Minibinder mutants against a Bacillaceae DUF2283 protein

The target is a DUF2283 domain-containing protein from Bacillaceae.

Target sequence: MDARITYDTDAKLAYLYLFPASASYQIQETEELEVNPSLLLDIDSEGRIVGIELFGMLAEKIAPLSGAEHIYTMHDEMFSFYLSSQEVHATFVFNGIKFCFADADYQDFVGFDVIDSNLYERQLLMQLVKP

Starting binder sequence: RRTFKEVFSKRDFQGTPLEQARRLGFVVYFKRFSGELKREVIEAIEELIEEAKGVDEEAVAALEELKRLLEQ

The predicted pose of the binder on its target:
Amino acid sequence: MDARITYDTDAKLAYLYLFPASASYQIQETEELEVNPSLLLDIDSEGRIVGIELFGMLAEKIAPLSGAEHIYTMHDEMFSFYLSSQEVHATFVFNGIKFCFADADYQDFVGFDVIDSNLYERQLLMQLVKP
Amino acid sequence: RRTFKEVFSKRDFQGTPLEQARRLGFVVYFKRFSGELKREVIEAIEELIEEAKGVDEEAVAALEELKRLLEQ
Repeated sequence: MDARITYDTDAKLAYLYLFPASASYQIQETEELEVNPSLLLDIDSEGRIVGIELFGMLAEKIAPLSGAEHIYTMHDEMFSFYLSSQEVHATFVFNGIKFCFADADYQDFVGFDVIDSNLYERQLLMQLVKP
Repeated sequence: RRTFKEVFSKRDFQGTPLEQARRLGFVVYFKRFSGELKREVIEAIEELIEEAKGVDEEAVAALEELKRLLEQ
């Protein structure tokens, strides 16, 4: 199974893979998102965010999407993932990803836009676009 | 560069040694660690095993299994 979103009820953690299972990468470092430590970023040697671990309230928020094999929508050549239709009120950019939040204090993560097409290759992300 | 155990403990969750082992198992299961980071993860597991010895042997067994899987 090539689920790109997983949730573990025992651990109370969720994981979101940004790349298809066929992609070649290794995690070189792990870093909390500066504005919200409930988002832990797995980063490869090129600086790409290859996966996001979600904790607490955010893990529970993404849990209904567990098992999804395709995660992106594409609009005007930009890839986006959204777990909620809530209005975006604040953003934070890190390593070519624009993290979107429904609140000014960065607590209510709602999704992200991929804004660096050089770091995140189109042919890689196209494999995870929703049909 | 932060070690894996430092990041794990900063996730502001509490629990028994077994609960910590389960969370670590979730982290390990599908992640593709580089060789250097994998060694850091294994070291963190070894520290957790020492903390759990004589306290929670089910946690020790779970952690030893995770260590074996990473060392393959």

All structures and binding effects described here are computational predictions, with no experimental measurement behind them.

The first mutant carries R32P, and the prediction is enhanced binding. In this binder loop, arginine hydrogen-bonds to the backbone of target A21 and A23. Proline gives up those bonds, keeps the contact with target Y25 and the main-chain hydrogen bond to target I27, and adds packing against I27. Its rigid ring may steady the loop against this nonpolar patch. The mutant becomes the working design.

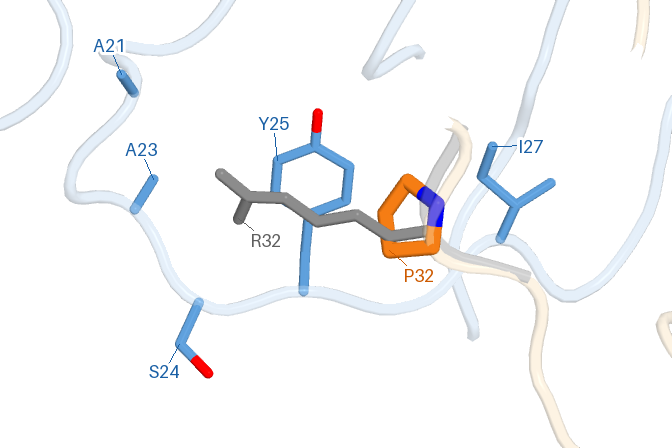
R32P with target A21, A23, Y25 and I27, showing the old side chain in gray, the new one in orange and target residues in blue. In every panel, a dashed line is a polar contact in that particular model; only those that persist from model to model count as bonds in the text.

If the binder is given F8H, it will likely bind far worse. F8, in the binder's first helix, has no persistent target contact, yet the histidine mutant cannot be placed reliably on the target. The contacts do not explain the loss, and F8 stays.

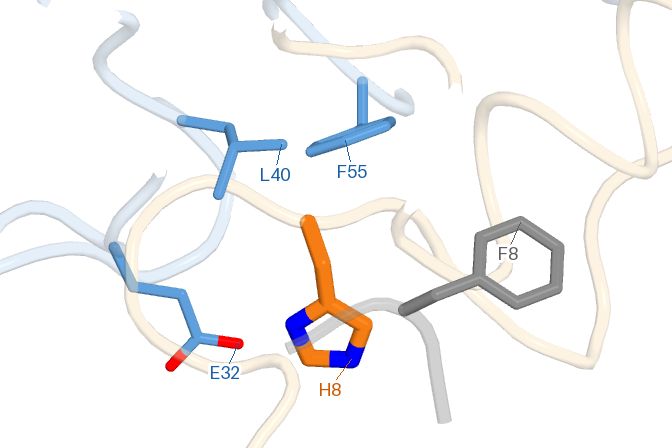
F8H overlaid on the earlier design's pose, with target E32, L40 and F55.

Under R11Q and S34G, the predicted affinity moves upward. In the first helix, binder Q11 still touches target F55 but lacks the arginine's contact with target L40 and salt bridge to E53. Binder G34 keeps the main-chain bond to target I27 while shedding serine's additional bond to that backbone and its contact with target Q28. Elsewhere, binder V27 comes to rest against target E53, among other shifts. This comparison cannot separate the two mutations, and both are carried forward.

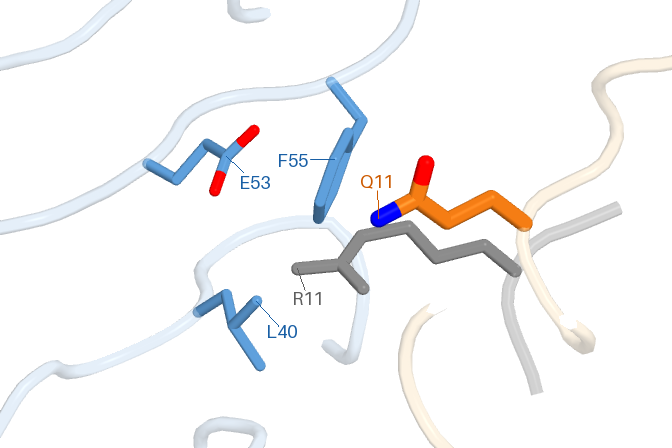
R11Q with target L40, E53 and F55.

The D12I mutant is predicted to perform far better than the working design. Neither residue at this first-helix position holds a steady contact with the target, but binder F8 now settles against target T30 and L40, while binder V27 eases away from target E53. The benefit may be indirect, with the exchange of a charge for a nonpolar group changing how the helix sits. D12I is kept.

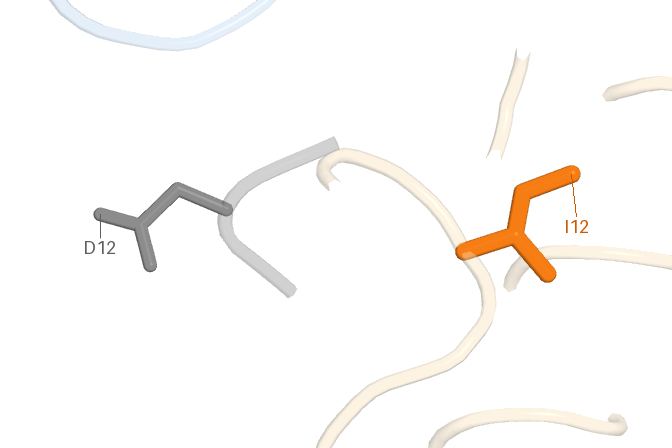
D12I with the old binder overlaid on the new pose and no target residue near enough to draw.

F8H is examined again in this background, and the prediction is greatly reduced binding. Phenylalanine now lies against the target strand residues T30 and L40, and with histidine no dependable bound arrangement emerges. A smaller, more polar ring may serve poorly in this sequence, although the earlier loss occurs without those contacts. The working design is unchanged.

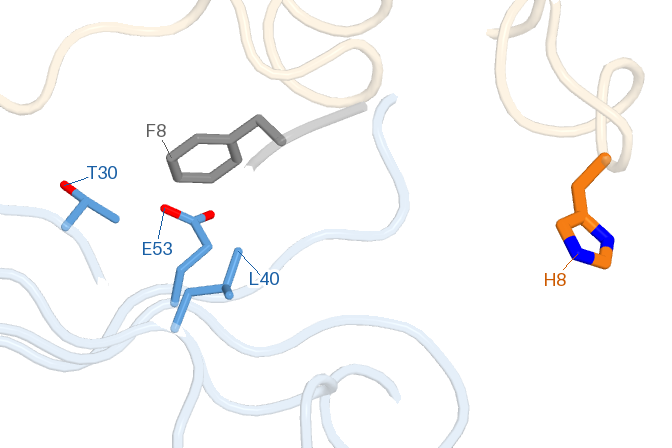
F8H overlaid on the earlier design's pose, with target T30, L40 and E53.

Given V27K and G34Q, the binder will likely bind far worse. Binder V27, in the second helix, only grazes target L13 and E53, while G34 bonds to the backbone of target I27. The mutant has no reliable placement. Both new side chains are much longer, so crowding is plausible at either site, and neither is kept.

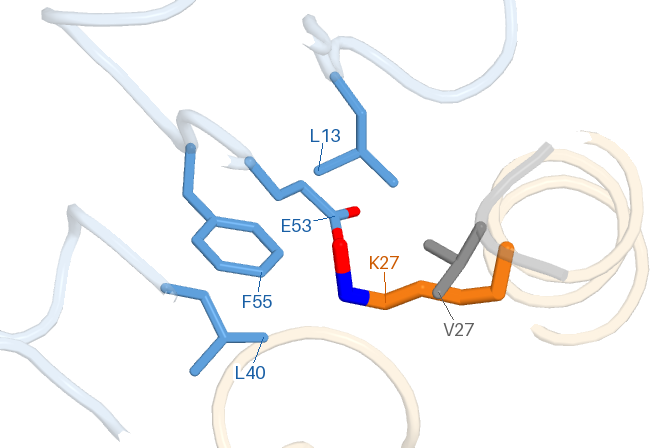
V27K with target L13, L40, E53 and F55.

Under R23V, V27Y, P32A and G34F, the computed affinity moves sharply downward. In the working design, R23 of the second helix contacts target A11, V27 is at the edge of contact, and P32 and G34 pair with the backbone of target I27. No trustworthy complex is obtained for the mutant. Added bulk or a looser loop could contribute, but the causes cannot be separated, and the set is dropped.

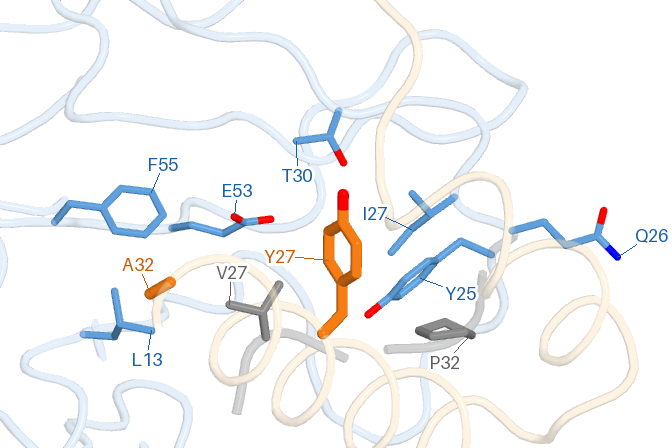
V27Y and P32A with target L13, Y25, I27, E53 and F55.

The mutant with F8I and K31R is predicted to perform worse than the working design. Binder I8 reaches target L40 but no longer T30. In the binder loop, R31 preserves the lysine's packing against target Y15 and I27 and its salt bridge to E53, but loses the bridge to D42. Lysine's compact charged tip may fit this acidic pair better, although the smaller residue at position 8 could equally be responsible. Neither is adopted.

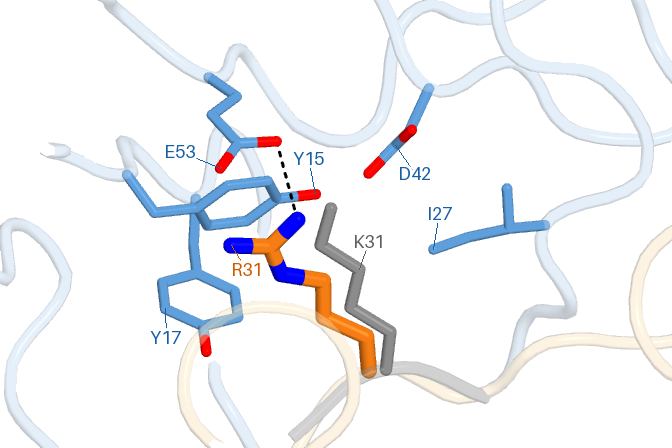
K31R with target Y15, Y17, I27, D42 and E53.

For G34S, the prediction is essentially no change in binding. Serine retains the main-chain bond to target I27, adds another hydrogen bond to that backbone and touches target Q26, without evident benefit. Either small residue therefore appears acceptable. This reversal also suggests that R11Q drives the earlier paired gain, though the background now differs. The working design keeps G34.

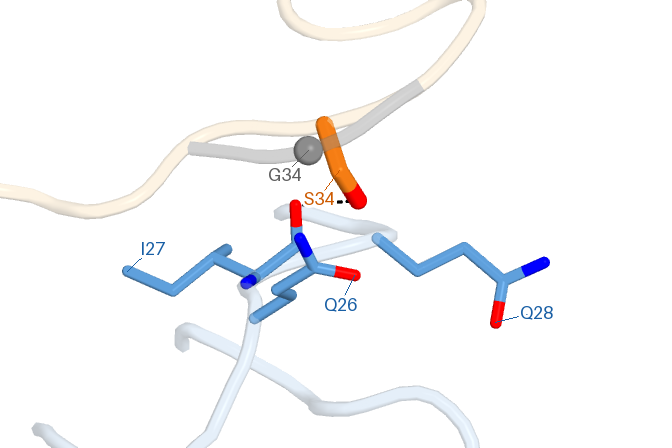
G34S with target Q26, I27 and Q28.

If the binder receives R2Y and V7I, it will likely bind far worse. Near the binder's N-terminus, R2 forms a salt bridge with target E32, and V7 in the first helix rests on target L40. The mutant's position on the target is uncertain. Tyrosine cannot supply the charge, and isoleucine may overfill the valine's space, but neither effect is isolated. Both mutations are discarded.

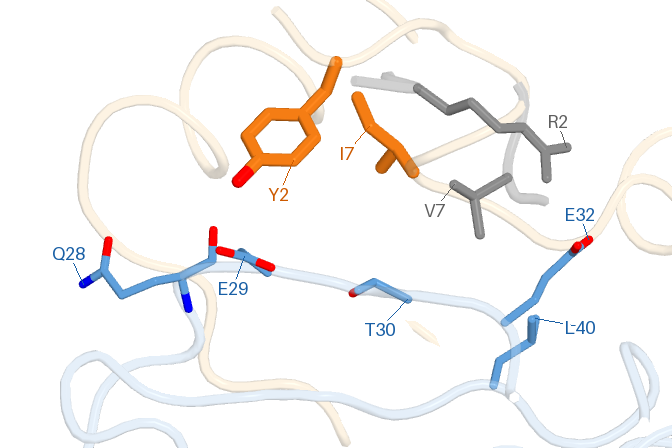
V7I and R2Y overlaid on the earlier design's pose, with target Q28, E29, T30, E32 and L40.

Under L37E, the modelled affinity drops steeply. Leucine in the binder's third helix covers target I27, Q28 and E29, whereas glutamate makes only a hydrogen bond to target T30. Although the first helix gains contacts, binder R2 loses its salt bridge, and binder P32 and F33 lose their hold on target I27. A negative charge probably suits neither the nonpolar I27 nor the acidic strand beside it. L37 stays.

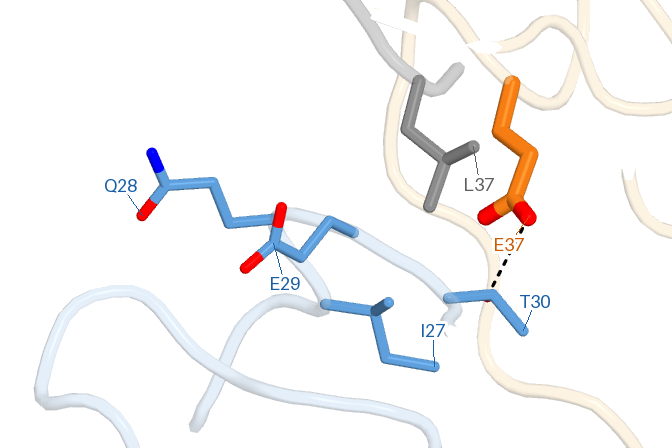
L37E with target I27, Q28, E29 and T30.

The mutant with F30N and L37Y is expected to outperform the working design. Binder Y37 maintains the packing along target I27, Q28 and E29 and extends it to T30, with which it also forms a hydrogen bond. In the binder loop, position 30 exchanges a contact with target M1 for a glancing approach to Y17. Unlike glutamate, tyrosine adds a polar bond without giving up coverage, which may help, but the credit cannot be divided. Both enter the working design.

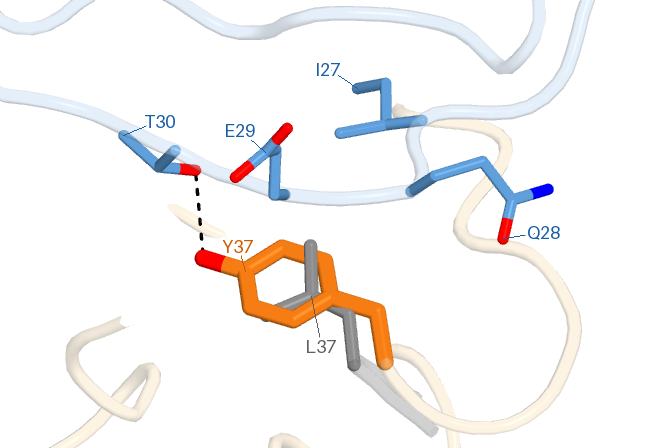
L37Y with target I27, Q28, E29 and T30.

For R22H, R23Y, K31N and F33I together, the prediction is greatly reduced binding. Beforehand, binder R22 pairs with target D10, binder R23 lies against target A11 and L13, binder K31 bridges target D42 and E53, and binder F33 leans on target I27. The mutant yields no credible bound structure. Removing so much positive charge opposite an acidic surface is a plausible cause, and none of the mutations is retained.

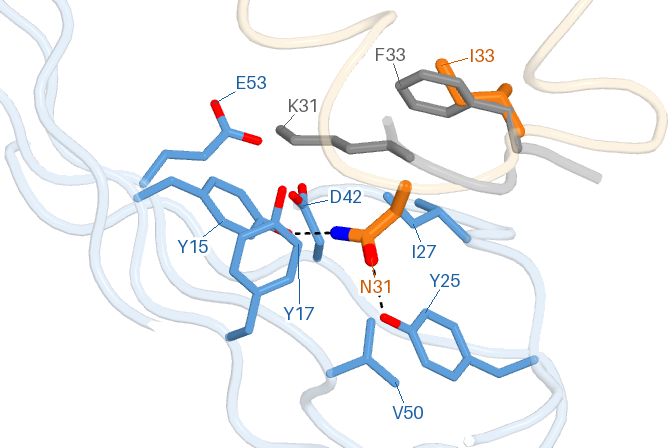
K31N and F33I with target Y15, Y17, Y25, I27, D42 and E53.

Given R23K and P32Y, the binder will likely bind far worse. Binder K23 touches target A11 and L13 just as arginine does. Binder Y32 keeps the main-chain bond to target I27 but loses proline's contact with target Y25, and binder R1 leaves target E29. The contacts point toward the loss of proline, although a cost from R23K is not excluded. The working design stands.

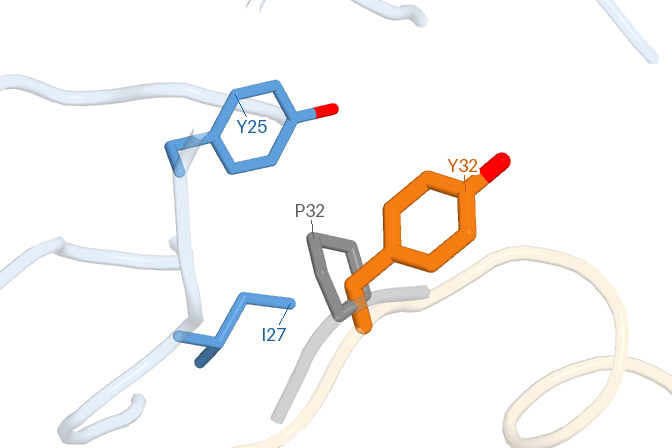
P32Y with target Y25 and I27.

Under F8H, F26K, G35P and Y37L, the predicted affinity moves upward. Binder H8 keeps target T30 and L40, loses F55 and gains a hydrogen bond to E53. In the second helix, binder K26 gives up the phenylalanine's contacts with target Y7, A14 and Y15, but hydrogen-bonds to target T6 and lies along D8, A11 and L13, where its charge may complement the aspartate. Binder position 35, in the third helix, remains marginal to the interface, and L37 relinquishes target T30. Binder Q11 also gains a hydrogen bond to the backbone of target P37, and binder N30 one to target Y17. Since F8H alone is twice strongly unfavorable, its effect appears either to depend on the surrounding sequence or to be outweighed here. All four are carried forward.

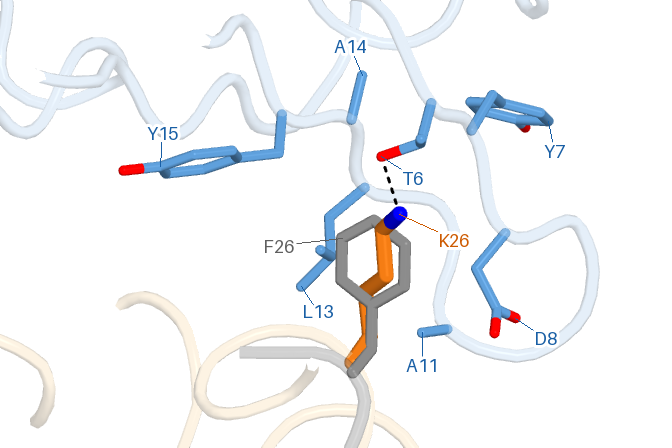
F26K with target T6, Y7, D8, A11, L13, A14 and Y15.

The mutant with R2K, N30Y, F33T and G34P is predicted to perform far worse than the working design. Binder K2 loses the salt bridge to target E32, although binder K10 takes it up. Binder Y30 forfeits the hydrogen bonds to target Y17, and binder T33 no longer reaches target I27. Binder P34 touches target Q26 and I27 but loses the main-chain bond, consistent with proline's lack of an amide hydrogen. The loop's grip probably suffers in several ways, and the set is rejected.

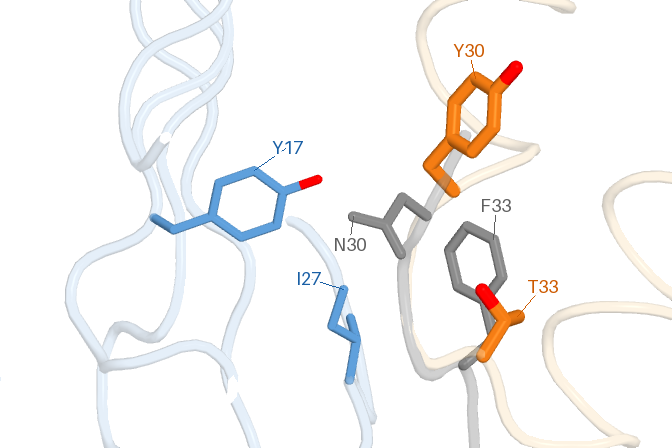
N30Y and F33T with target Y17 and I27.

For Q11L with I12W, the prediction is much weaker binding. Binder Q11 and I12 both contact target F55 at this stage, and Q11 bonds to the backbone of target P37. Neither replacement maintains a target contact, and binder H8 disengages from target E53. The missing amide or the bulky indole may unseat the first helix. Neither mutation is kept.

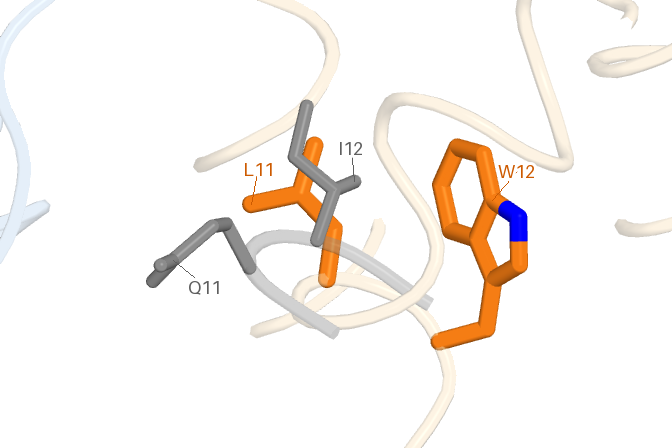
Q11L and I12W with the old binder overlaid on the new pose and no target residue near enough to draw.

If the binder is given R23F and P32F, it will likely bind far worse. Binder R23 normally rests against target A11 and L13, and binder P32 against target Y25, but the mutant cannot be positioned with confidence. Lost charge or lost loop rigidity could explain this. Every mutant that removes P32 also changes R23, so their costs remain entangled. Both residues stay.

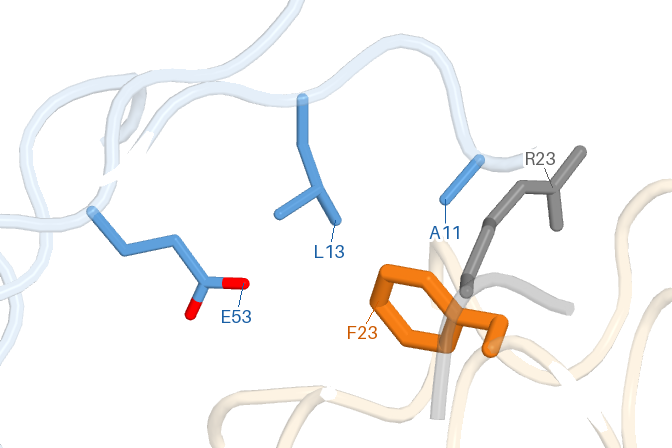
R23F with target A11, L13 and E53.

The best design overall carries F8H, R11Q, D12I, F26K, F30N, R32P, S34G and G35P. It is predicted to bind far better than the starting binder, and its interface is modelled with confidence.

Final binder sequence: RRTFKEVHSKQIFQGTPLEQARRLGKVVYNKPFGPELKREVIEAIEELIEEAKGVDEEAVAALEELKRLLEQ

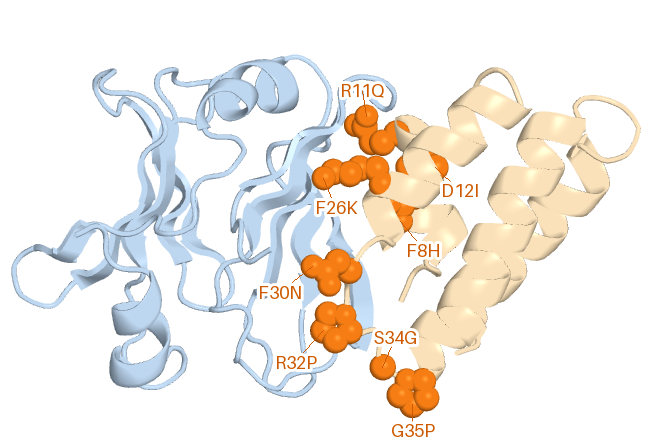
The whole final complex, with the target in pale blue, the binder in pale orange and side chains that differ from the start as orange spheres.

The predictions favor a binder loop that pairs its backbone with target I27 and surrounds that residue with nonpolar groups. On the binder, this means proline at 32, phenylalanine at 33, glycine or serine at 34, and leucine or tyrosine at 37. They also favor positive side chains facing the target's acids, with binder K31 at target D42 and E53, binder R2 at target E32, and binder K26 near target D8. Binder N30 supplies hydrogen bonds to target Y17, while binder R23 and V27 cover target L13.

In the binder's first helix, the favored arrangement places V7 and a ring at position 8 against target T30 and L40, with Q11 and I12 beside target F55. Histidine at 8 succeeds only in combination with other mutations. Single mutants most directly support proline over arginine at 32, isoleucine over aspartate at 12, and avoiding glutamate at 37. With less certainty about individual residues, the predictions also argue against stripping positive charge from the interface, placing bulky side chains at 12, 27, 32 or 34, and blocking the backbone pairing with proline at 34.